# Designing a Minibinder Against RNA 2',3'-Cyclic Phosphodiesterase

The target is a bacterial RNA 2',3'-cyclic phosphodiesterase.

Target sequence: MRLFIAIELPEPLKDRLERLKTNLPGATWTRRDTYHLTLRFLGDDIAEARLPELRAALAAVQMPAFDVTLRGVGRFPPQTRRPARVLWVGITPNPPLPRLYRAVENAVTGLGFPADDHDFSGHITLARFKSTQPEPSVEAFLKHHADFRADPFPAGAFHLFSSALTPQGARYAALAEFPLTFA

Starting binder, the first reference: PLPDDEPLALLLLDLVDTEEELKYFKEYLKKTGLSSNFPFGSFPSEEALKFLDDFYEFYEAQAKLEAR

Co-folded model of the target and the binder:
Amino acid sequence: MRLFIAIELPEPLKDRLERLKTNLPGATWTRRDTYHLTLRFLGDDIAEARLPELRAALAAVQMPAFDVTLRGVGRFPPQTRRPARVLWVGITPNPPLPRLYRAVENAVTGLGFPADDHDFSGHITLARFKSTQPEPSVEAFLKHHADFRADPFPAGAFHLFSSALTPQGARYAALAEFPLTFA
Amino acid sequence: PLPDDEPLALLLLDLVDTEEELKYFKEYLKKTGLSSNFPFGSFPSEEALKFLDDFYEFYEAQAKLEAR
């Protein structure tokens, strides 16, 4: 199985993200039903027999629910001389989000998954590019949307997702939900 | 914003979105001697960027061959 751990977005926020879509050469835009905030990609070819241990380890993650605020747009890689690979919406600095990331990371490395030894920034992917050449209109898009903001949304849970890859793109299924606590 | 050295593993969820892309990604790993279980989060950012550039050149070449 191809598995990842993520926070879902509310429907009104998906509608806000859909309004960013434009005619941008070479872009493959994220489908509305696949917007998410990734906490961890577990990889491909994971045995279904591992799902019970994954559910148990993730269910032990306990922390208060928190608000997430989307702000700004960017690209990866950031160097404009390189071809853009991803366009993203950023997240306002939010200490509970890196803490949730770290708790999820600890849970899965405790099961033997490889460690992701880096700082967590968090993002929502808007588009991806497969081009081998820089696309100048990417910079115009980033400038036009530099002041993007959305109202905060509550992150009240995170999910274990499967990704089924098809000729038309990925299809996600929520395999489990892990509620965060409310005060 | 994303850091300059965002781990390639997080980007691979975003960048490998179709069955065809996964096929070419696995073929590229095999061609280069890398494992599909390779912990891409351990790459220095310059090596990760070079890997992405080289993969997309390979992908573009494969797509042109199949379009013929």

All the structures here, and every effect on binding described, come from a structure prediction model; none has been measured in a laboratory.

## Trial 1: P39D

The mutation P39D, in the loop between helices 2 and 3 of the binder, leaves predicted binding about the same, so the reference stays as it is. Pro39 only grazes the target's Pro114, and Asp39 makes no steady contact with the target at all. The likely reason for the flat result is that little is at stake: a residue that touches almost nothing can change from a nonpolar ring to a charged group without much effect.

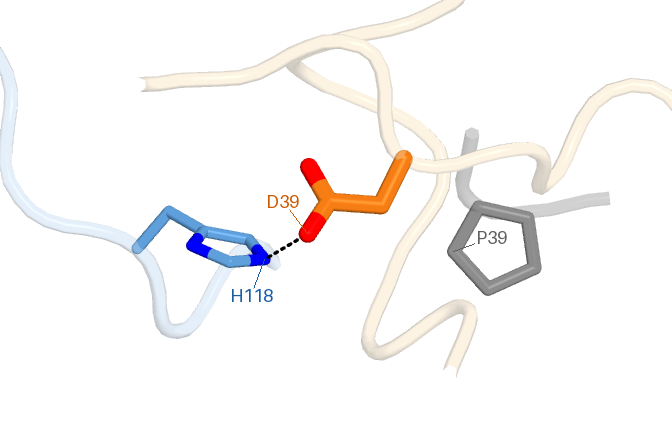
P39D near target residue His118, with the old side chain in gray, the new one in orange and the target in blue; the old binder is laid onto the new pose. Dashes in these pictures mark polar contacts in a single prediction; the text follows the consensus of the predictions, so the two can differ.

## Trial 2: L13Y and V16Y

Together, L13Y on helix 1 and V16Y in the loop just after it are predicted to impair binding, and neither is kept. Leu13 packs against the target's Phe4, Thr38 and Phe41. Tyr13 keeps Phe41, gives up Phe4 and Thr38, and gains packing and a hydrogen bond with His36. Val16 bonds to Arg2 through its backbone; Tyr16 keeps that bond and adds packing on Arg2 and Asp44, plus a hydrogen bond to Asp44. Elsewhere, Leu2 loses Trp88, Leu12 loses its backbone bond to Arg2, and Asp53 loses its salt bridge with Arg85. One plausible reading is that the new polar contacts don't repay these losses, but the pair can't be separated.

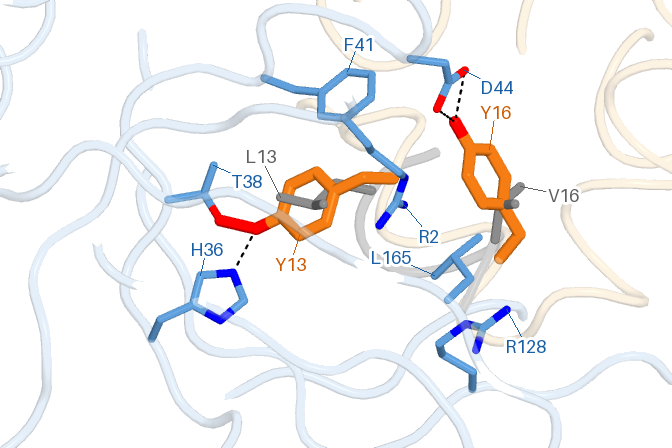
L13Y and V16Y among target residues Arg2, His36, Thr38, Phe41, Asp44, Arg128 and Leu165.

## Trial 3: V16L and E60Q

V16L, in the loop after helix 1, and E60Q, near the end of helix 3, bring no real change in predicted binding, and the reference stands. Leu16 keeps the backbone hydrogen bond to Arg2 that Val16 makes. Glu60 hydrogen-bonds to the target's Thr132, while Gln60 packs on Thr132 and bonds to the backbone of Lys130 instead. Glutamine is close to glutamate in size and still polar, which may be why one contact can stand in for the other.

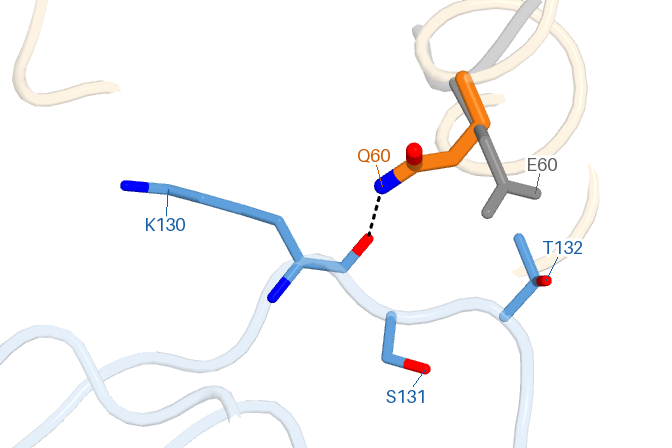
E60Q beside target residues Lys130, Ser131 and Thr132.

## Trial 4: L2F and L13F

With L2F in the N-terminal loop and L13F on helix 1, predicted binding is again much as before, so neither mutation is carried forward. Phe2 keeps Leu2's packing on Trp88 and His123 and adds Phe76. Phe13 keeps Phe4, Thr38 and Phe41 and adds Arg2, and nearby Leu10 now reaches Arg40. Against this, Leu12 loses its backbone bond to Arg2, and the salt bridges from Asp17 to Arg128 and from Asp53 to Arg85 disappear. Perhaps the wider nonpolar contact and the lost polar contacts roughly cancel.

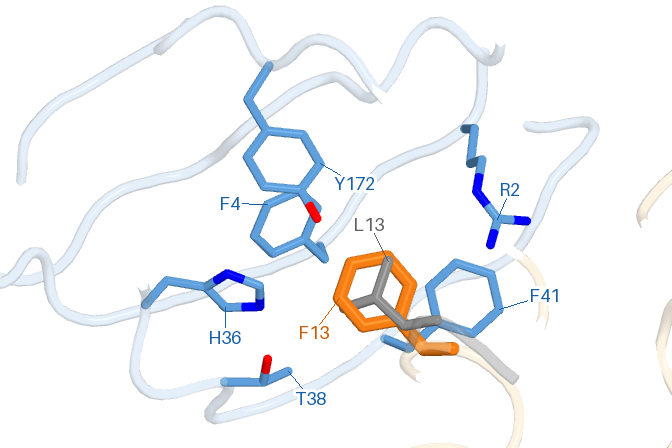
L13F among target residues Arg2, Phe4, His36, Thr38, Phe41 and Tyr172.

## Trial 5: L49I

The single mutation L49I, on helix 3, is predicted to improve binding and becomes part of the new reference. Leu49 packs on the target's Phe76, Pro77 and Arg82, and Ile49 packs on exactly the same three. The contacts therefore don't explain the gain. Leucine and isoleucine are equally greasy and differ only in where they branch, so a slightly better fit is possible, but that is a guess.

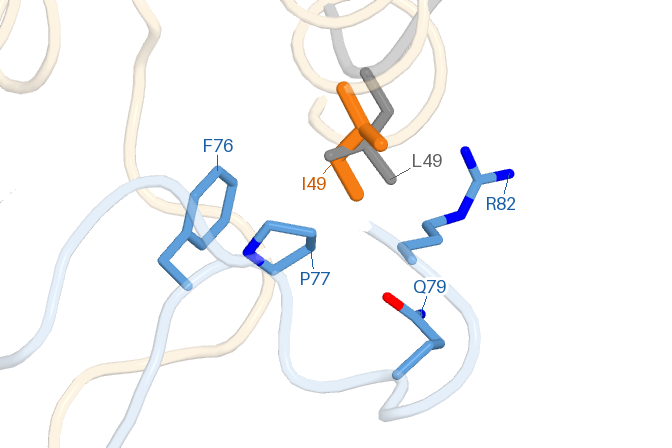
L49I beside target residues Phe76, Pro77, Gln79 and Arg82.

## Trial 6: E19P and S45Q

E19P, at the start of helix 2, and S45Q, at the start of helix 3, give stronger predicted binding as a pair, and both enter the reference. Glu19 meets the target through a backbone hydrogen bond with Thr166. Pro19 loses that bond but packs on Leu165, Thr166 and Pro167. Ser45 has no steady partner, whereas Gln45 packs on Phe76 and Pro78. Both replacements add packing on a largely nonpolar surface, which may account for the improvement, though the trial doesn't show how much each contributes.

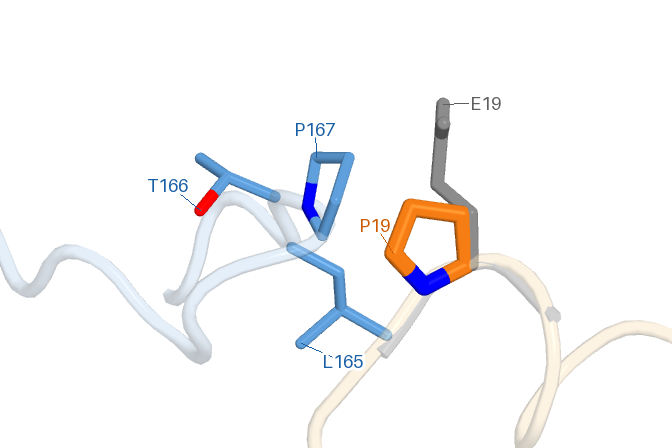
E19P beside target residues Leu165, Thr166 and Pro167.

## Trial 7: L13F

Tested alone on helix 1, L13F makes predicted binding far weaker, and Leu13 stays. The direct contacts hardly foretell this: Phe13 still packs on Phe4, His36, Thr38 and Phe41, and even adds Tyr172. What goes missing is mostly backbone and neighboring contact. Residue 13 loses its backbone bond to Arg2, Leu15 loses one to Arg128, Leu10 leaves Phe120, and Leu12 leaves Phe41. The bulkier ring may disturb how the helix sits. Trial 4 showed no such penalty, but there L2F was also present and the reference was an earlier one.

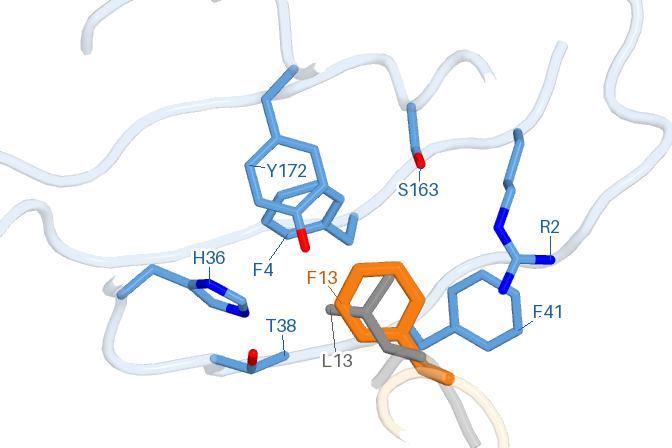
L13F among target residues Arg2, Phe4, His36, Thr38, Phe41, Ser163 and Tyr172.

## Trial 8: P7S and L11Y

P7S, in the N-terminal loop, and L11Y, on helix 1, are together predicted to improve binding, and both join the reference. Pro7 packs on Asp116 and His118; Ser7 keeps His118 and forms a hydrogen bond to Asp116. Leu11 touches only Phe76, while Tyr11 packs on Phe76, Val86 and His123. Leu2 also gains a backbone bond to Ser121, and Pro39 now packs on Pro114. There are costs: Asp5 comes near the like-charged Asp119, Leu10 loses Arg40, Leu13 loses Thr38, and Gln45 loses Phe76. A broad aromatic ring and a small polar group plausibly suit their new partners, but the credit remains shared.

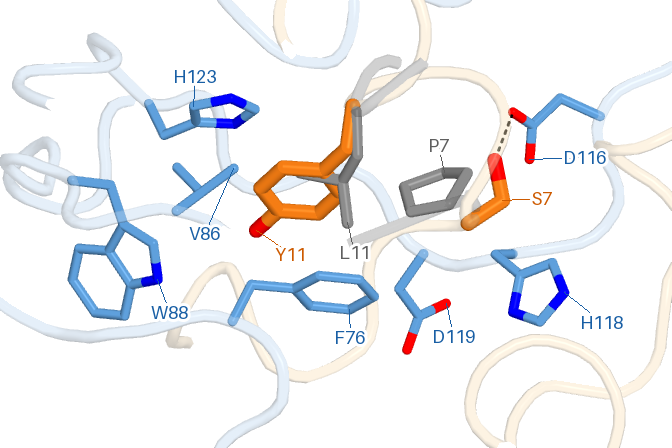
P7S and L11Y among target residues Phe76, Val86, Trp88, Asp116, His118, Asp119 and His123.

## Trial 9: L13F and D17Q

L13F on helix 1, combined with D17Q in the loop after it, is expected to hurt binding, and the reference is unchanged. Phe13 keeps Phe4, His36 and Phe41 and adds Arg2, Tyr172 and a backbone bond to Arg2. Asp17 has a salt bridge with Arg128 and hydrogen bonds with Ala170. Gln17 still packs on Arg128, keeps the backbone pairing with Ala170 and bonds to Tyr172, but being neutral it can't form the salt bridge. That lost charge pairing is a reasonable suspect, although L13F may share the blame.

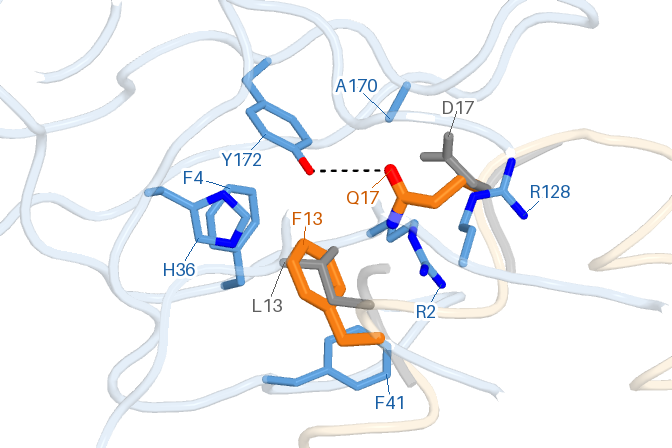
L13F and D17Q among target residues Arg2, Phe4, His36, Phe41, Arg128, Ala170 and Tyr172.

## Trial 10: L2F and I49A

Predicted binding is weaker with L2F in the N-terminal loop and I49A on helix 3, so both are dropped. Phe2 still packs on Trp88 but loses Leu2's backbone bond to Ser121. Ala49 keeps Pro77 and Arg82 but no longer reaches Phe76, which Leu52 now touches instead. Ser42 also loses its bond to the backbone of Ala115. Alanine's short side chain probably leaves part of the nonpolar surface uncovered, but the effect of each mutation can't be told apart here.

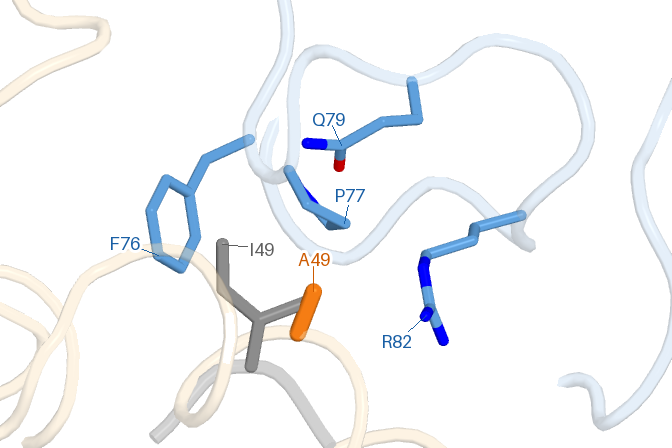
I49A beside target residues Phe76, Pro77, Gln79 and Arg82.

## Trial 11: L13F

L13F on helix 1, now alone against the current reference, is predicted to impair binding severely, and Leu13 is retained. Leu13 packs on Phe4, His36 and Phe41; Phe13 holds only Phe41, along with a backbone bond to Arg2. In the N-terminal loop, Leu2 loses its backbone bond to Ser121 and Asp4 loses Pro78. New contacts, including a salt bridge from Lys26 to Asp44, don't make up for this in the prediction. The larger ring seems to fit poorly here.

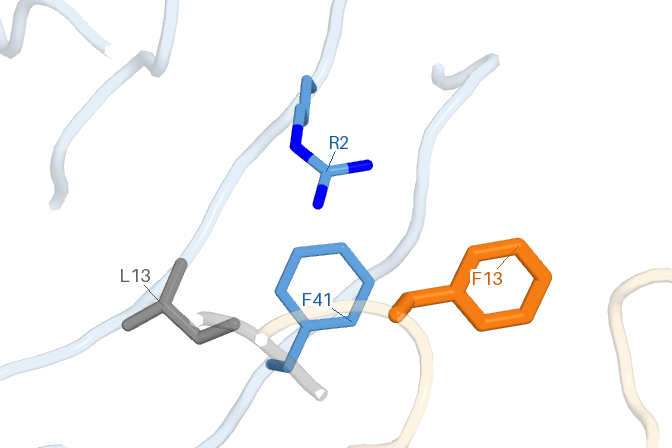
L13F near target residues Arg2 and Phe41, with the old binder laid onto the new pose.

## Trial 12: P3Q

In the N-terminal loop, P3Q is expected to hurt binding, and Pro3 stays. Pro3 packs on Trp88, Ser121 and His123. Gln3 keeps only Trp88, though its side chain gains a hydrogen bond to the backbone of Gly122. Nearby, Glu6 stops packing on Gly122. The likely lesson is that a single polar contact doesn't replace the compact nonpolar packing of proline.

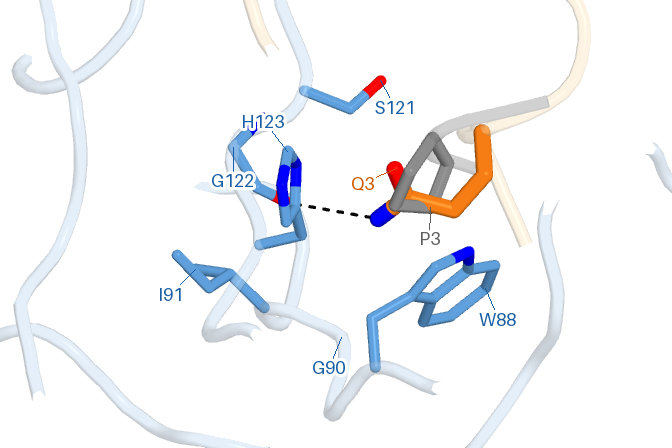
P3Q among target residues Trp88, Gly90, Ile91, Ser121, Gly122 and His123.

## Trial 13: I49A and E60N

I49A and E60N, both on helix 3, weaken predicted binding when combined, leaving the reference as it was. Ala49 once more loses Phe76 while keeping Pro77 and Arg82. Asn60 still packs on Thr132 but trades Glu60's hydrogen bond there for one to the backbone of Lys130. Glu21 also stops packing on Lys130. Lost nonpolar bulk at position 49 is a sensible suspect, since a similar swap of bonds at position 60 was tolerated in Trial 3, but this pair doesn't prove it.

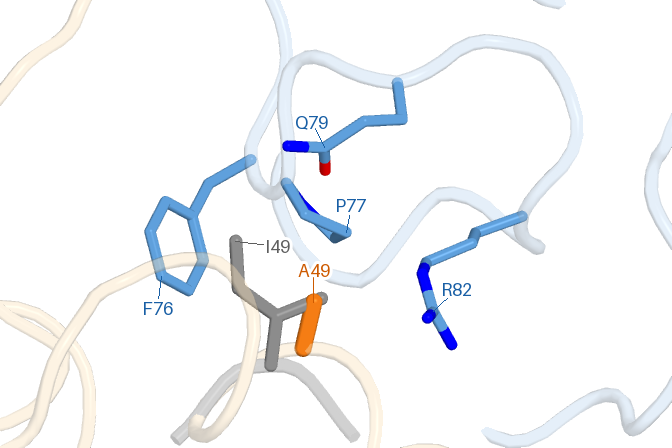
I49A beside target residues Phe76, Pro77, Gln79 and Arg82.

## Trial 14: D4N and E6F

D4N and E6F, both in the N-terminal loop, leave predicted binding much weaker, and neither is adopted. Asp4 packs on Pro78, while Asn4 only brushes Ser121. Glu6 hydrogen-bonds to His123 and to the backbone of Ser121 and Gly122; Phe6 loses all of that and packs on Phe76 instead. Pro3 also loses Ser121 and His123. A phenyl ring can't form the hydrogen bonds that a carboxylate can, which may explain much of the drop, though D4N is not excluded.

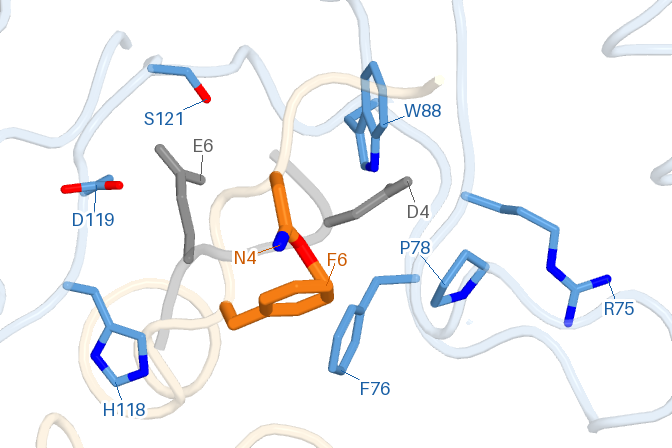
D4N and E6F among target residues Arg75, Phe76, Pro78, Trp88, His118, Asp119 and Ser121.

## Trial 15: D17H

D17H, in the loop after helix 1, is predicted to impair binding, and Asp17 remains. His17 packs on Arg128 and Ala170, keeps the backbone pairing with Ala170 and gains a hydrogen bond to Tyr172. It loses the salt bridge with Arg128 and the side-chain bond to Ala170's backbone. Since histidine carries no negative charge to pair with arginine, the lost salt bridge is the likeliest cause.

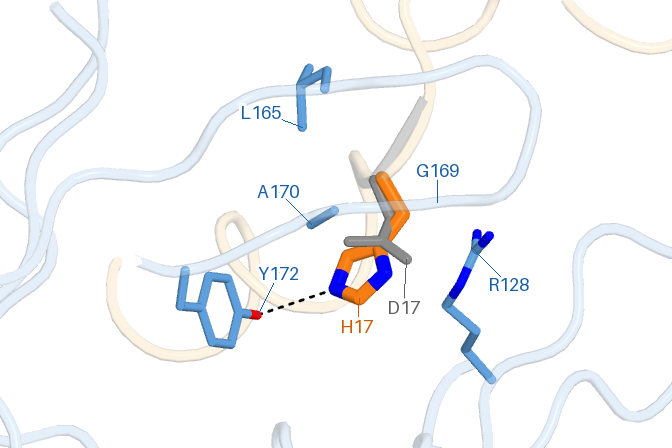
D17H among target residues Arg128, Leu165, Gly169, Ala170 and Tyr172.

## The Best Design

The best design is the reference set in Trial 8, which carries P7S, L11Y, E19P, S45Q and L49I. Its predicted binding is much stronger than that of the starting binder, and its modelled interface is confident.

Final binder sequence: PLPDDESLALYLLDLVDTPEELKYFKEYLKKTGLSSNFPFGSFPQEEAIKFLDDFYEFYEAQAKLEAR

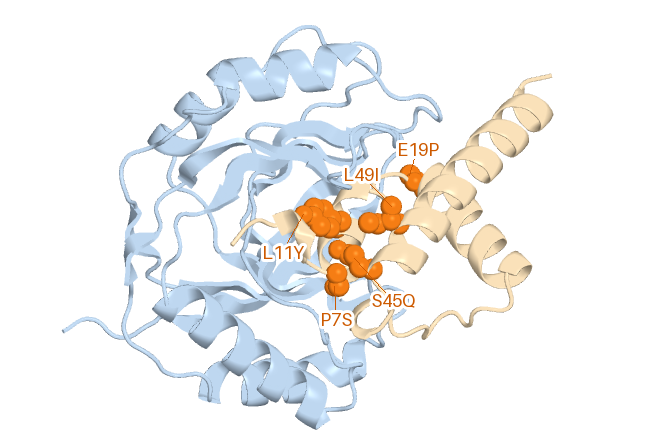
The whole final complex, with the target in pale blue, the binder in pale orange and the side chains that differ from the start shown as orange spheres.

## What This Target Wants from a Binder

The predictions favor a nonpolar core with well-placed charges around it. At position 13, facing the target's Phe4, His36 and Phe41, they favor leucine: phenylalanine alone fails badly twice, and tyrosine appears only in a losing pair. At position 49, over Phe76, Pro77 and Arg82, isoleucine is preferred to leucine, and alanine sits in two losing pairs. Proline at position 3 suits the patch around Trp88 and His123.

Charge matters where the target offers a partner. Asp17 should stay acidic to face Arg128, as both neutral replacements tried do worse, one of them alone. Glu6 appears valuable for its hydrogen bonds around Ser121 to His123, though it was tested only alongside D4N.

Ser7 with Tyr11, and Pro19 with Gln45, are favored as pairs; their separate contributions are unknown. Positions 39 and 60 look more forgiving, with position 60 tested only in combination. Phenylalanine at position 2 remains unresolved.

What to avoid, then, is extra bulk at position 13, too little at 49, and trading a salt bridge or a snug nonpolar contact for a lone new hydrogen bond.